Interviewer: How does a small protein grip a site where strand edges need hydrogen-bond partners, greasy side chains need cover, and charges of both signs lie close by? That is the problem posed by this Amphi-Trp domain-containing protein from Actinomycetes.

The target sequence: MTNGTNGTNGTAPKIPRKEKLMKSKARLNHEQLAELLESIAERVRAGSLTLGDGPNAVAMDLPEGFRVSMEVEDSANRDRTRITRELEIEIEWAVDAEGAPIVEPGPASGFTVS

The starting 68-residue minibinder: NKIYIYRIKIKIELDGGNIEVSISVSIIDAKEAAKKDDKFGSDEFYYFDADGLEALLELLIQLVKLSQ

This is the structural model for those sequences.
């Protein structure tokens, strides 16, 4: 039973302008990369996602909608004998100070009451 | 009543046959996230529901496979 009678939410520490909650870095092969991305996609469909292992894991309830951007950049090493390609995806949504998704009013879809 | 933004950033770096992946999660004050302090305002953002985001991730997997 969740009786939300706990008052500690009102005393949460102030969040600075930006705070990194976790970061993870790994060298993967193609199969491991595919498995990682598939796992994330599966959790997006499920509506919740946990990233990280151990004490620094971040568990997130996901909203119904996301703001997404994607970027591809190529760069060369100093003597231009090697090209590195970087793919970057950013996924964003609104939350309260506790990290819970904020339910925004839907688009003006009209309400019919009878 | 303060609004914040969660941001998941996934970086995939392809260097020869090597793949390095970085994933991070940040929480950002909504006013700060709206500031144009380091960009020229030409970011392309797309809005997805969960099914659309899932499909985008699957497409990314295919693009990585096709790249190498």
């Amino acid at each position: 039973m969740t009786n939300g009678t706990n008052g500690t939410n009102g005393t949460a520490p102030k969040i600075p302008r930006k705070e990194k909650l976790m970061k993870s870095k790994a060298r993967l092969n193609h199969e491991q990369l595919a498995e990682l991305l598939e796992s994330i996609a599966e959790r997006v469909r499920a509506g919740s996602l946990t990233l990280g292992d151990g004490p620094n894991a971040v568990a997130m309830d996901l909203p119904e909608g996301f703001r997404v951007s994607m970027e591809v950049e190529d760069s060369a090493n100093r003597d231009r004998t090697r090209i590195t390609r970087e793919l970057e995806i950013e996924i964003e949504w609104a939350v309260d100070a506790e990290g819970a998704p904020i339910v925004e009013p839907g688009p003006a879809s009209g309400f019919t009451v009878s | 009543n303060k609004i914040y933004i969660y941001r998941i950033k996934i970086k995939i770096e392809l260097d020869g046959g090597n793949i390095e992946v970085s994933i991070s999660v940040s929480i950002i004050d909504a006013k700060e996230a709206a500031k144009k302090d380091d960009k020229f305002g030409s970011d392309e953002f797309y809005y997805f529901d969960a099914d659309g985001l899932e499909a985008l991730l699957e497409l990314l997997i295919q693009l990585v496979k096709l790249s190498q």

Designer: Every structure and binding outcome here is a prediction, with nothing measured. Each mutant is compared with the parent, the best design so far.

Interviewer: Take D to Y at position 15, I to P at 27 and D to T at 29. Binder D15 grazes target T84, I27 contacts target I15, L21 and V95, and the backbones of 27 and 29 pair with target E19 and R17. Are these mutations predicted to be beneficial?

Designer: No, detrimental. Y15 meets target R82 and T84, but both backbone pairings disappear. Proline lacks an amide hydrogen and may disrupt the strand, though no mutation is isolated.

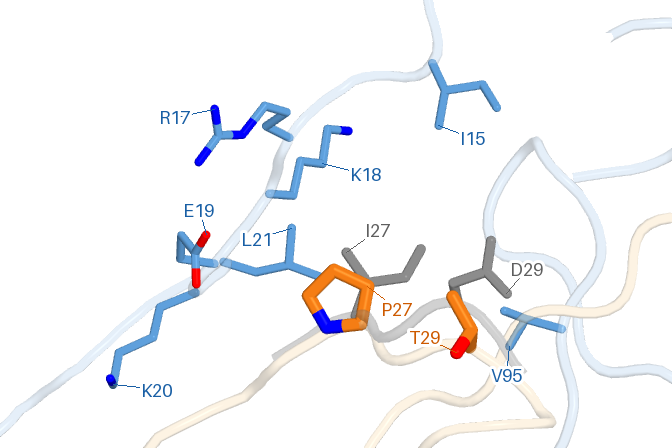
I to P at position 27 and D to T at 29 near target R17, E19 and L21, with old side chains gray, new ones orange and target residues blue. Throughout, dashed lines are the polar contacts of just the one model drawn; some don't hold up in repeat predictions, and the text doesn't count them.

Interviewer: Binder I8 lies against target L51, M60 and W93, its backbone paired with I91. Is the target predicted to be bound less tightly after I to H at position 8?

Designer: Yes, far less tightly. H8 pairs with target W93 instead and leaves L51 and M60. A polar ring probably suits this greasy pocket poorly, displacing the strand.

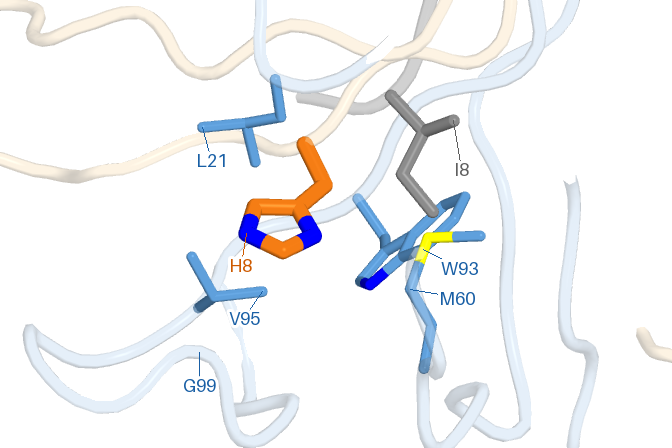
I to H at position 8 near target W93 and V95, with the old binder overlaid on the new pose.

Interviewer: Binder D51 forms a salt bridge with target R45. Does D to E at position 51 make the modelled binder less effective?

Designer: No, more effective, and this becomes the parent. E51 only brushes target R45, while binder I3 and I5 reach target V113 and F111. The local contacts don't explain the gain.

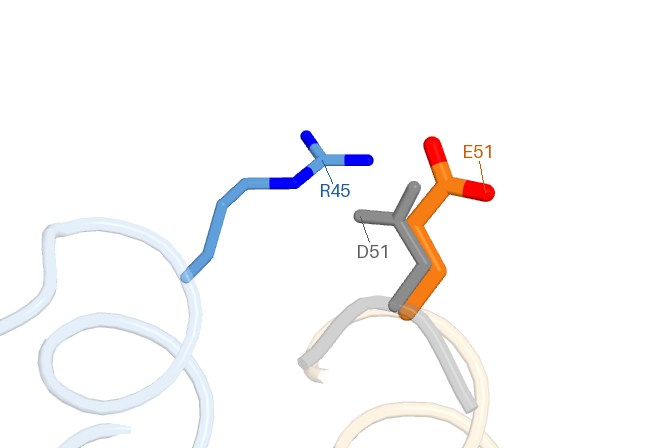
D to E at position 51 beside target R45.

Interviewer: Binder N18 lightly touches target R27. With N to D at position 18, is the mutant expected to hold on as well as before?

Designer: Yes, just as well. Despite its complementary charge, D18 finds no steady partner. The contacts with target V113 and F111 vanish too, so they seem dispensable.

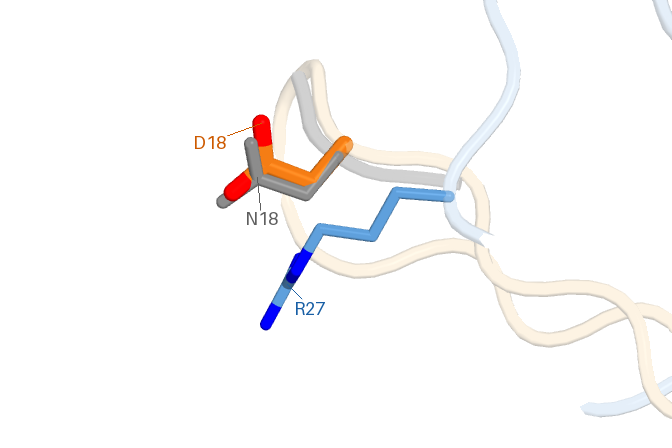
N to D at position 18 near target R27.

Interviewer: Now K to H at position 9, E to M at 20 and E to A at 32. Binder K9 bridges to target E88 and E90, E20 touches target K25, and E32 bridges to target R17. Does the predicted interaction weaken?

Designer: No, it is essentially unaffected. H9 hydrogen-bonds to target E88, M20 lies along K25 to R27, and A32 still touches R17. The new contacts may offset the lost salt bridges.

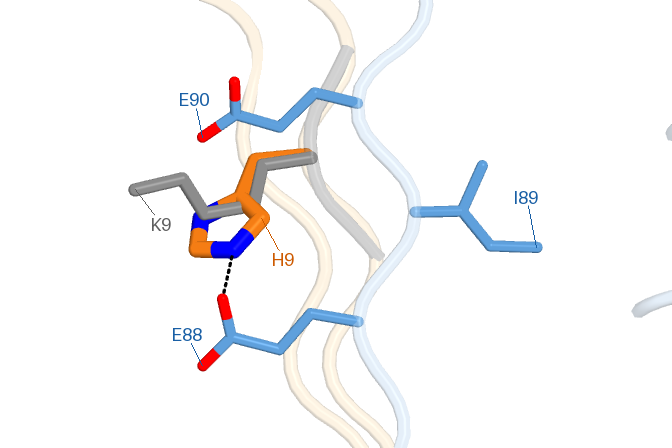
K to H at position 9 beside target E88 and E90.

Interviewer: Consider D to R at position 29, D to K at 37 and A to Q at 50. Binder D29 pairs with the backbone of target R17, D37 bridges to target R67, and A50 skims target V44, E64 and F66. Is a benefit predicted?

Designer: No, the set is inconsequential. R29 keeps its pairing, K37 loses its partner, and Q50 adds hydrogen bonds to the backbone of target P63 and E64. Gains and losses may cancel.

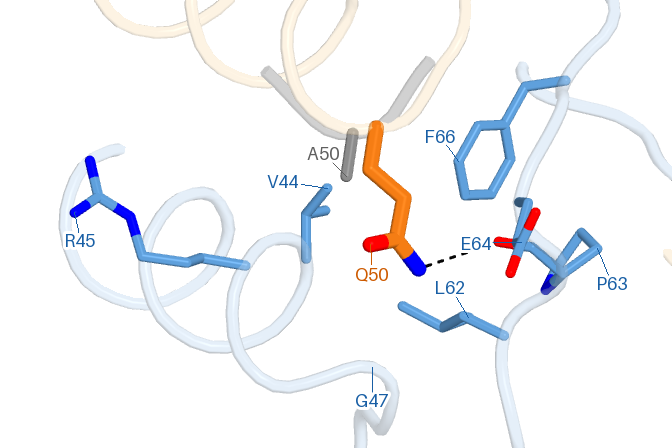
A to Q at position 50 near target V44, P63, E64 and F66.

Interviewer: What about L to F at position 14, N to D at 18 and I to R at 27? Binder L14 touches target L87, N18 grazes target R27, and I27 contacts target I15 and L21. Is looser binding expected?

Designer: No, tighter, and all three mutations enter the parent. F14 reaches target L33, and D18 now bridges to target R27. Binder R27 bridges to target E19 while keeping its backbone pairing and L21 contact. Arginine plausibly suits this spot by offering both a hydrocarbon stem and a charge, but credit can't be assigned, and D18 alone was neutral.

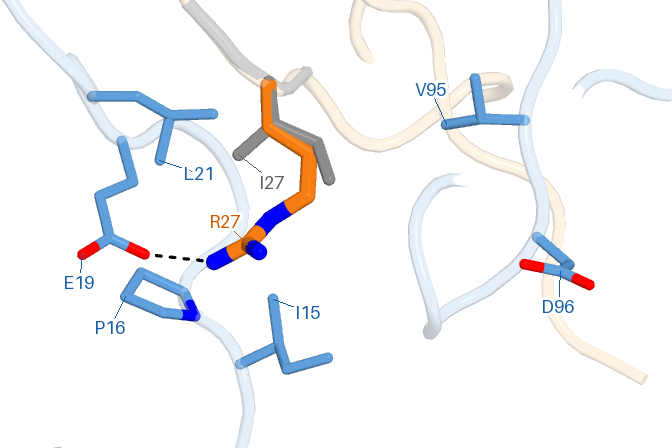
I to R at position 27 beside target E19 and L21.

Interviewer: Take K to Q at position 11, D to E at 15 and D to R at 29. Binder K11 and D15 bridge to target E86 and R82, and D29 pairs with target R17. Is the mutant predicted to be less effective?

Designer: No, equally effective, so the parent stays. Q11 hydrogen-bonds to target E86, E15 rests against R82, and R29 keeps the backbone pairing. Polar contact seems sufficient here.

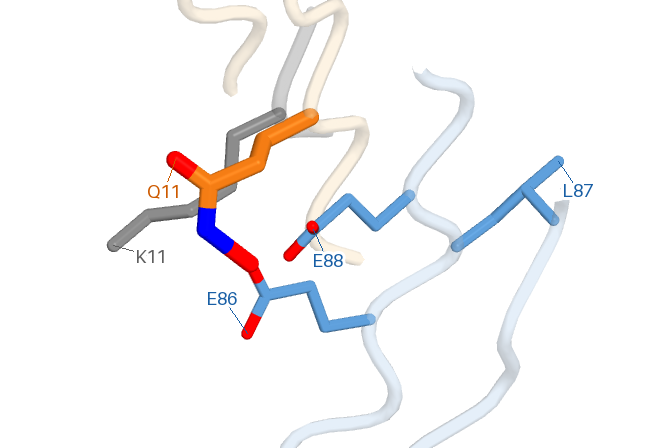
K to Q at position 11 beside target E86 and E88.

Interviewer: Then R to K at position 7, I to L at 12 and V to I at 21. Binder R7 bridges to target E90 and E92, I12 touches target L33 and L87, and V21 touches target L28. Does the modelled mutant hold on as well?

Designer: Yes, just as well. K7 touches both glutamates without bridging, L12 keeps its partners, and I21 adds side-chain contact with target A26 and L33. These conservative swaps probably preserve the hydrophobic fit.

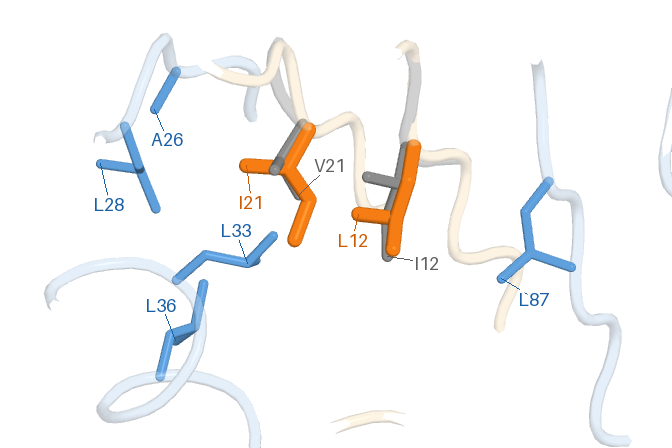
V to I at position 21 and I to L at 12 among target L28, L33 and L87.

Interviewer: Binder E54 lies against target A41 and bridges to R45. Does E to L at position 54 weaken the predicted interaction?

Designer: No, it is essentially unchanged. L54 covers target A41, V44 and R45, while binder E58 takes over the salt bridge, which may compensate.

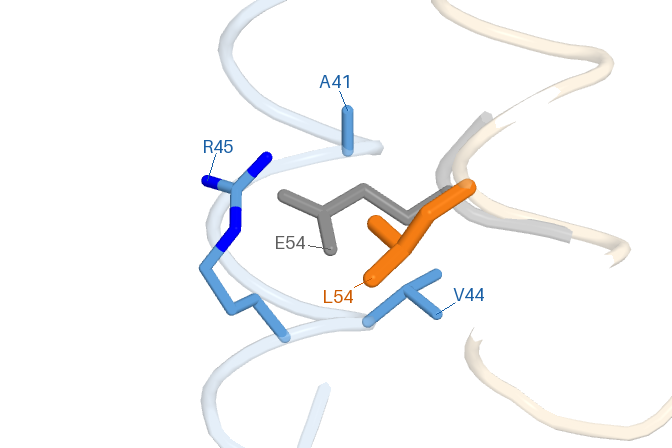
E to L at position 54 beside target A41, V44 and R45.

Interviewer: Binder L60, on the second helix, contacts target L37 and L87. Is L to A at position 60 predicted to be beneficial?

Designer: No, it is strongly detrimental. A60 loses target L37 and scarcely reaches L87 and I89. A lone methyl group probably leaves a cavity between the target's helix and strand.

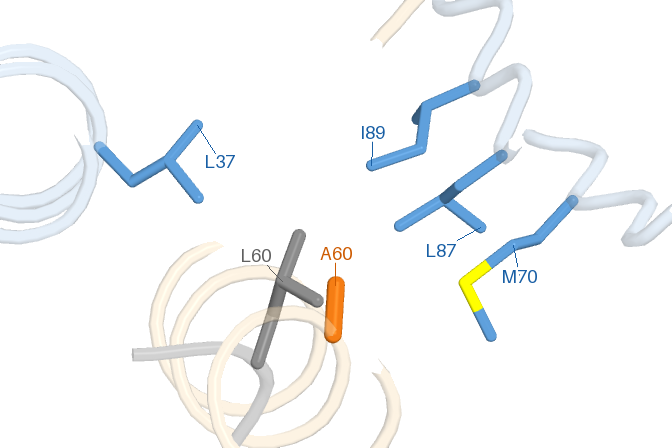
L to A at position 60 among target L37, L87 and I89.

Interviewer: Binder F45 rests on target R67. Is the target expected to be bound less tightly after F to L at position 45?

Designer: No, equally tightly. L45 also rests on target R67, so this loop contact apparently needs no aromatic ring.

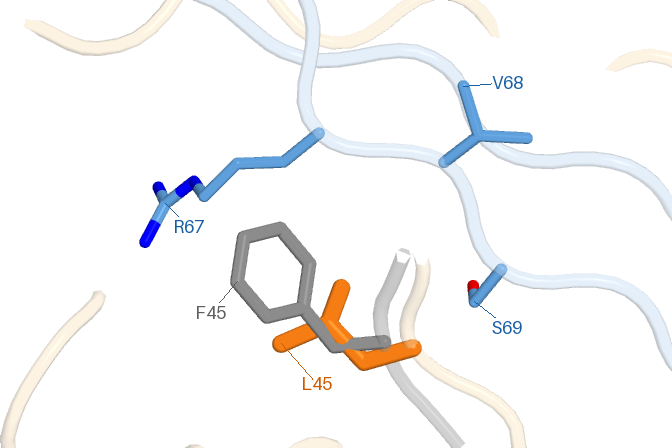
F to L at position 45 beside target R67.

Interviewer: Consider K to S at position 9, G to A at 16 and S to G at 22. Binder K9 bridges to target E88 and E90, G16 skims target R82, and S22 skims target K23 to K25. Is the modelled binder less effective?

Designer: No, equally effective. S9 hydrogen-bonds to target E88, A16 meets R82, and G22 stays marginal. As with histidine, position 9 appears to manage without salt bridges.

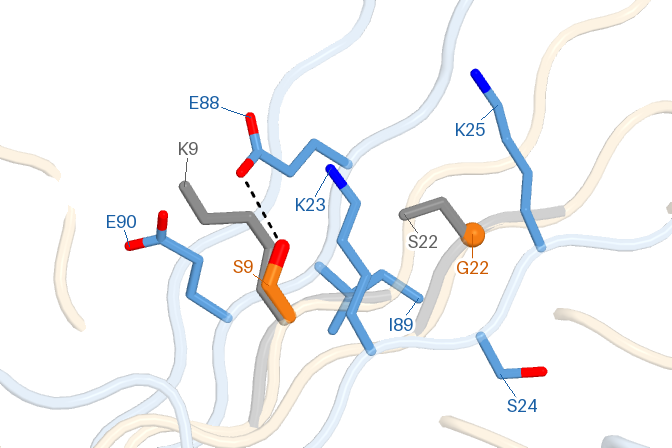
K to S at position 9 and S to G at 22 near target E88, S24 and K25.

Interviewer: Now Y to M at position 6, V to L at 21 and Y to Q at 46. Binder Y6 contacts target L21, M60, W93, V95 and G99, V21 touches target L28, and Y46 pairs with the backbone of target V68. Is the predicted hold as good?

Designer: Yes, just as good. M6 loses only target G99, binder L21 adds target L36, and Q46 keeps the pairing. Hydrophobic cover and backbone bonds survive, which probably explains the tolerance.

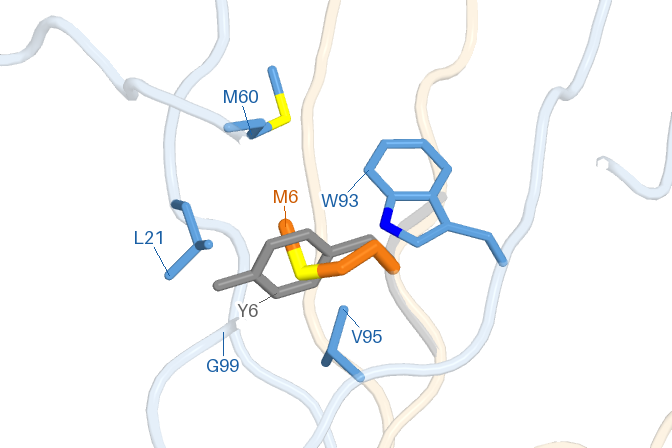
Y to M at position 6 among target L21, M60, W93 and V95.

Interviewer: Take I to L at position 3, I to L at 8 and I to Q at 23. Binder I3 touches target I102, I8 touches target L51 and W93, and I23 touches target L36. Does the computed interaction weaken?

Designer: No, it is essentially unaffected. L3 makes only faint contact, and Q23 trades target L36 for a hydrogen bond to target S24. Unlike histidine, L8 preserves the pairing with target I91, suggesting the pocket accepts another aliphatic shape.

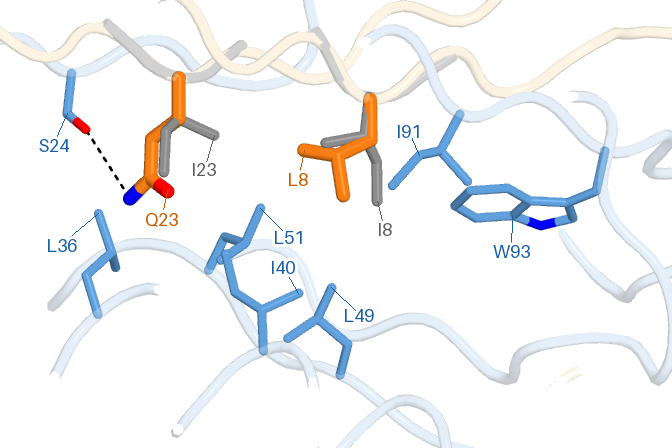
I to L at position 8 and I to Q at 23 near target S24, I91 and W93.

Interviewer: Is Y to M at position 6 predicted to be beneficial alone, replacing the ring in that cluster around target W93?

Designer: No, it is inconsequential. M6 again keeps target L21, M60, W93 and V95, so a flexible hydrophobic chain apparently substitutes for the ring.

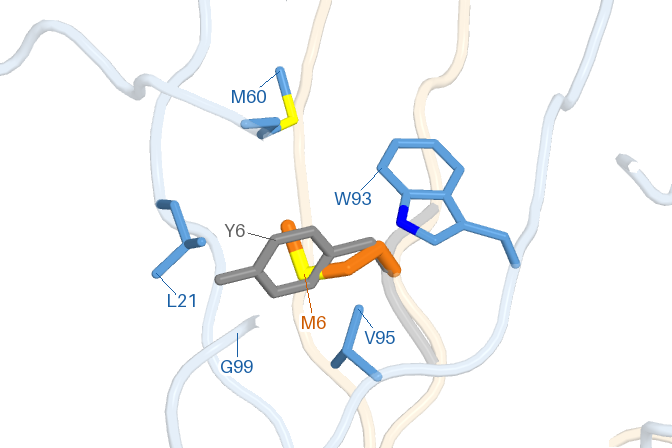
Y to M at position 6 near target M60, W93 and G99.

Interviewer: And V to L at position 21 alone, where valine touches target L28? Is looser binding expected?

Designer: No, binding is predicted to be equally tight. Binder L21 adds target L33 and L36, but binder I23 loses L36. As with isoleucine, extra bulk may simply redistribute contact.

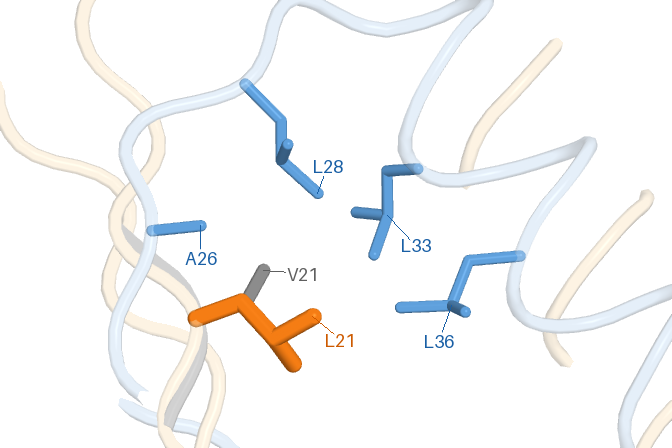
V to L at position 21 among target L28, L33 and L36.

Interviewer: Consider Y to I at position 4, F to V at 45 and A to W at 50. Binder Y4 contacts target I15, D96 and A97, F45 touches target R67, and A50 pairs with the backbone of target E64. Is the mutant predicted to be less effective?

Designer: Yes, much less effective. I4 trades those contacts for target V95, V45 still touches R67, and W50 meets R45. Binder Y6 also loses target M60 and G99. Losing tyrosine's reach or adding tryptophan's bulk could be responsible, but neither is isolated.

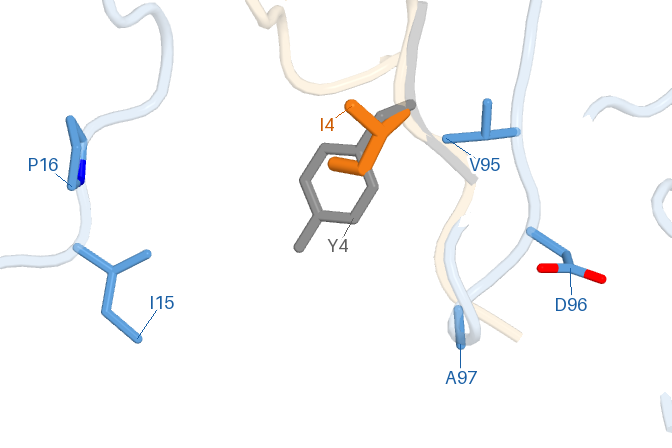
Y to I at position 4 near target I15, V95, D96 and A97.

Interviewer: Which design comes out best?

Designer: The parent carrying D to E at position 51, L to F at 14, N to D at 18 and I to R at 27. It is predicted to bind better than the start, with a confidently modelled interface.

Its sequence: NKIYIYRIKIKIEFDGGDIEVSISVSRIDAKEAAKKDDKFGSDEFYYFDAEGLEALLELLIQLVKLSQ

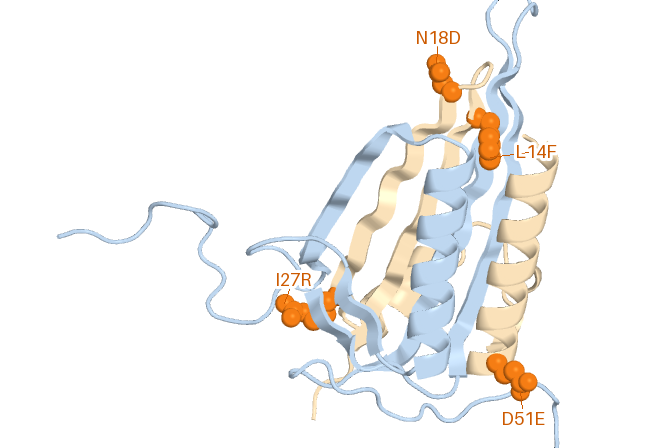
The whole final complex, target pale blue and binder pale orange, with side chains that differ from the start as orange spheres.

Interviewer: What does this target want from a binder?

Designer: The predictions favor three binder strands pairing with the target's backbone, along R85 to V95, R17 to L28 and F66 to V68, plus a helix covering its hydrophobic face. The clearest side-chain needs are an aliphatic residue at binder position 8 and leucine-like bulk at 60. Positions 6, 12 and 21 accept alternative hydrophobic residues.

Around that core, the models favor E51 and the combination of F14, D18 and R27, while individual salt bridges from 7, 9, 11 and 54 look replaceable. They argue against histidine at 8 and alanine at 60. Less certainly, since these mutations came in groups, they favor keeping tyrosine at 4 and avoiding proline at 27 and tryptophan at 50.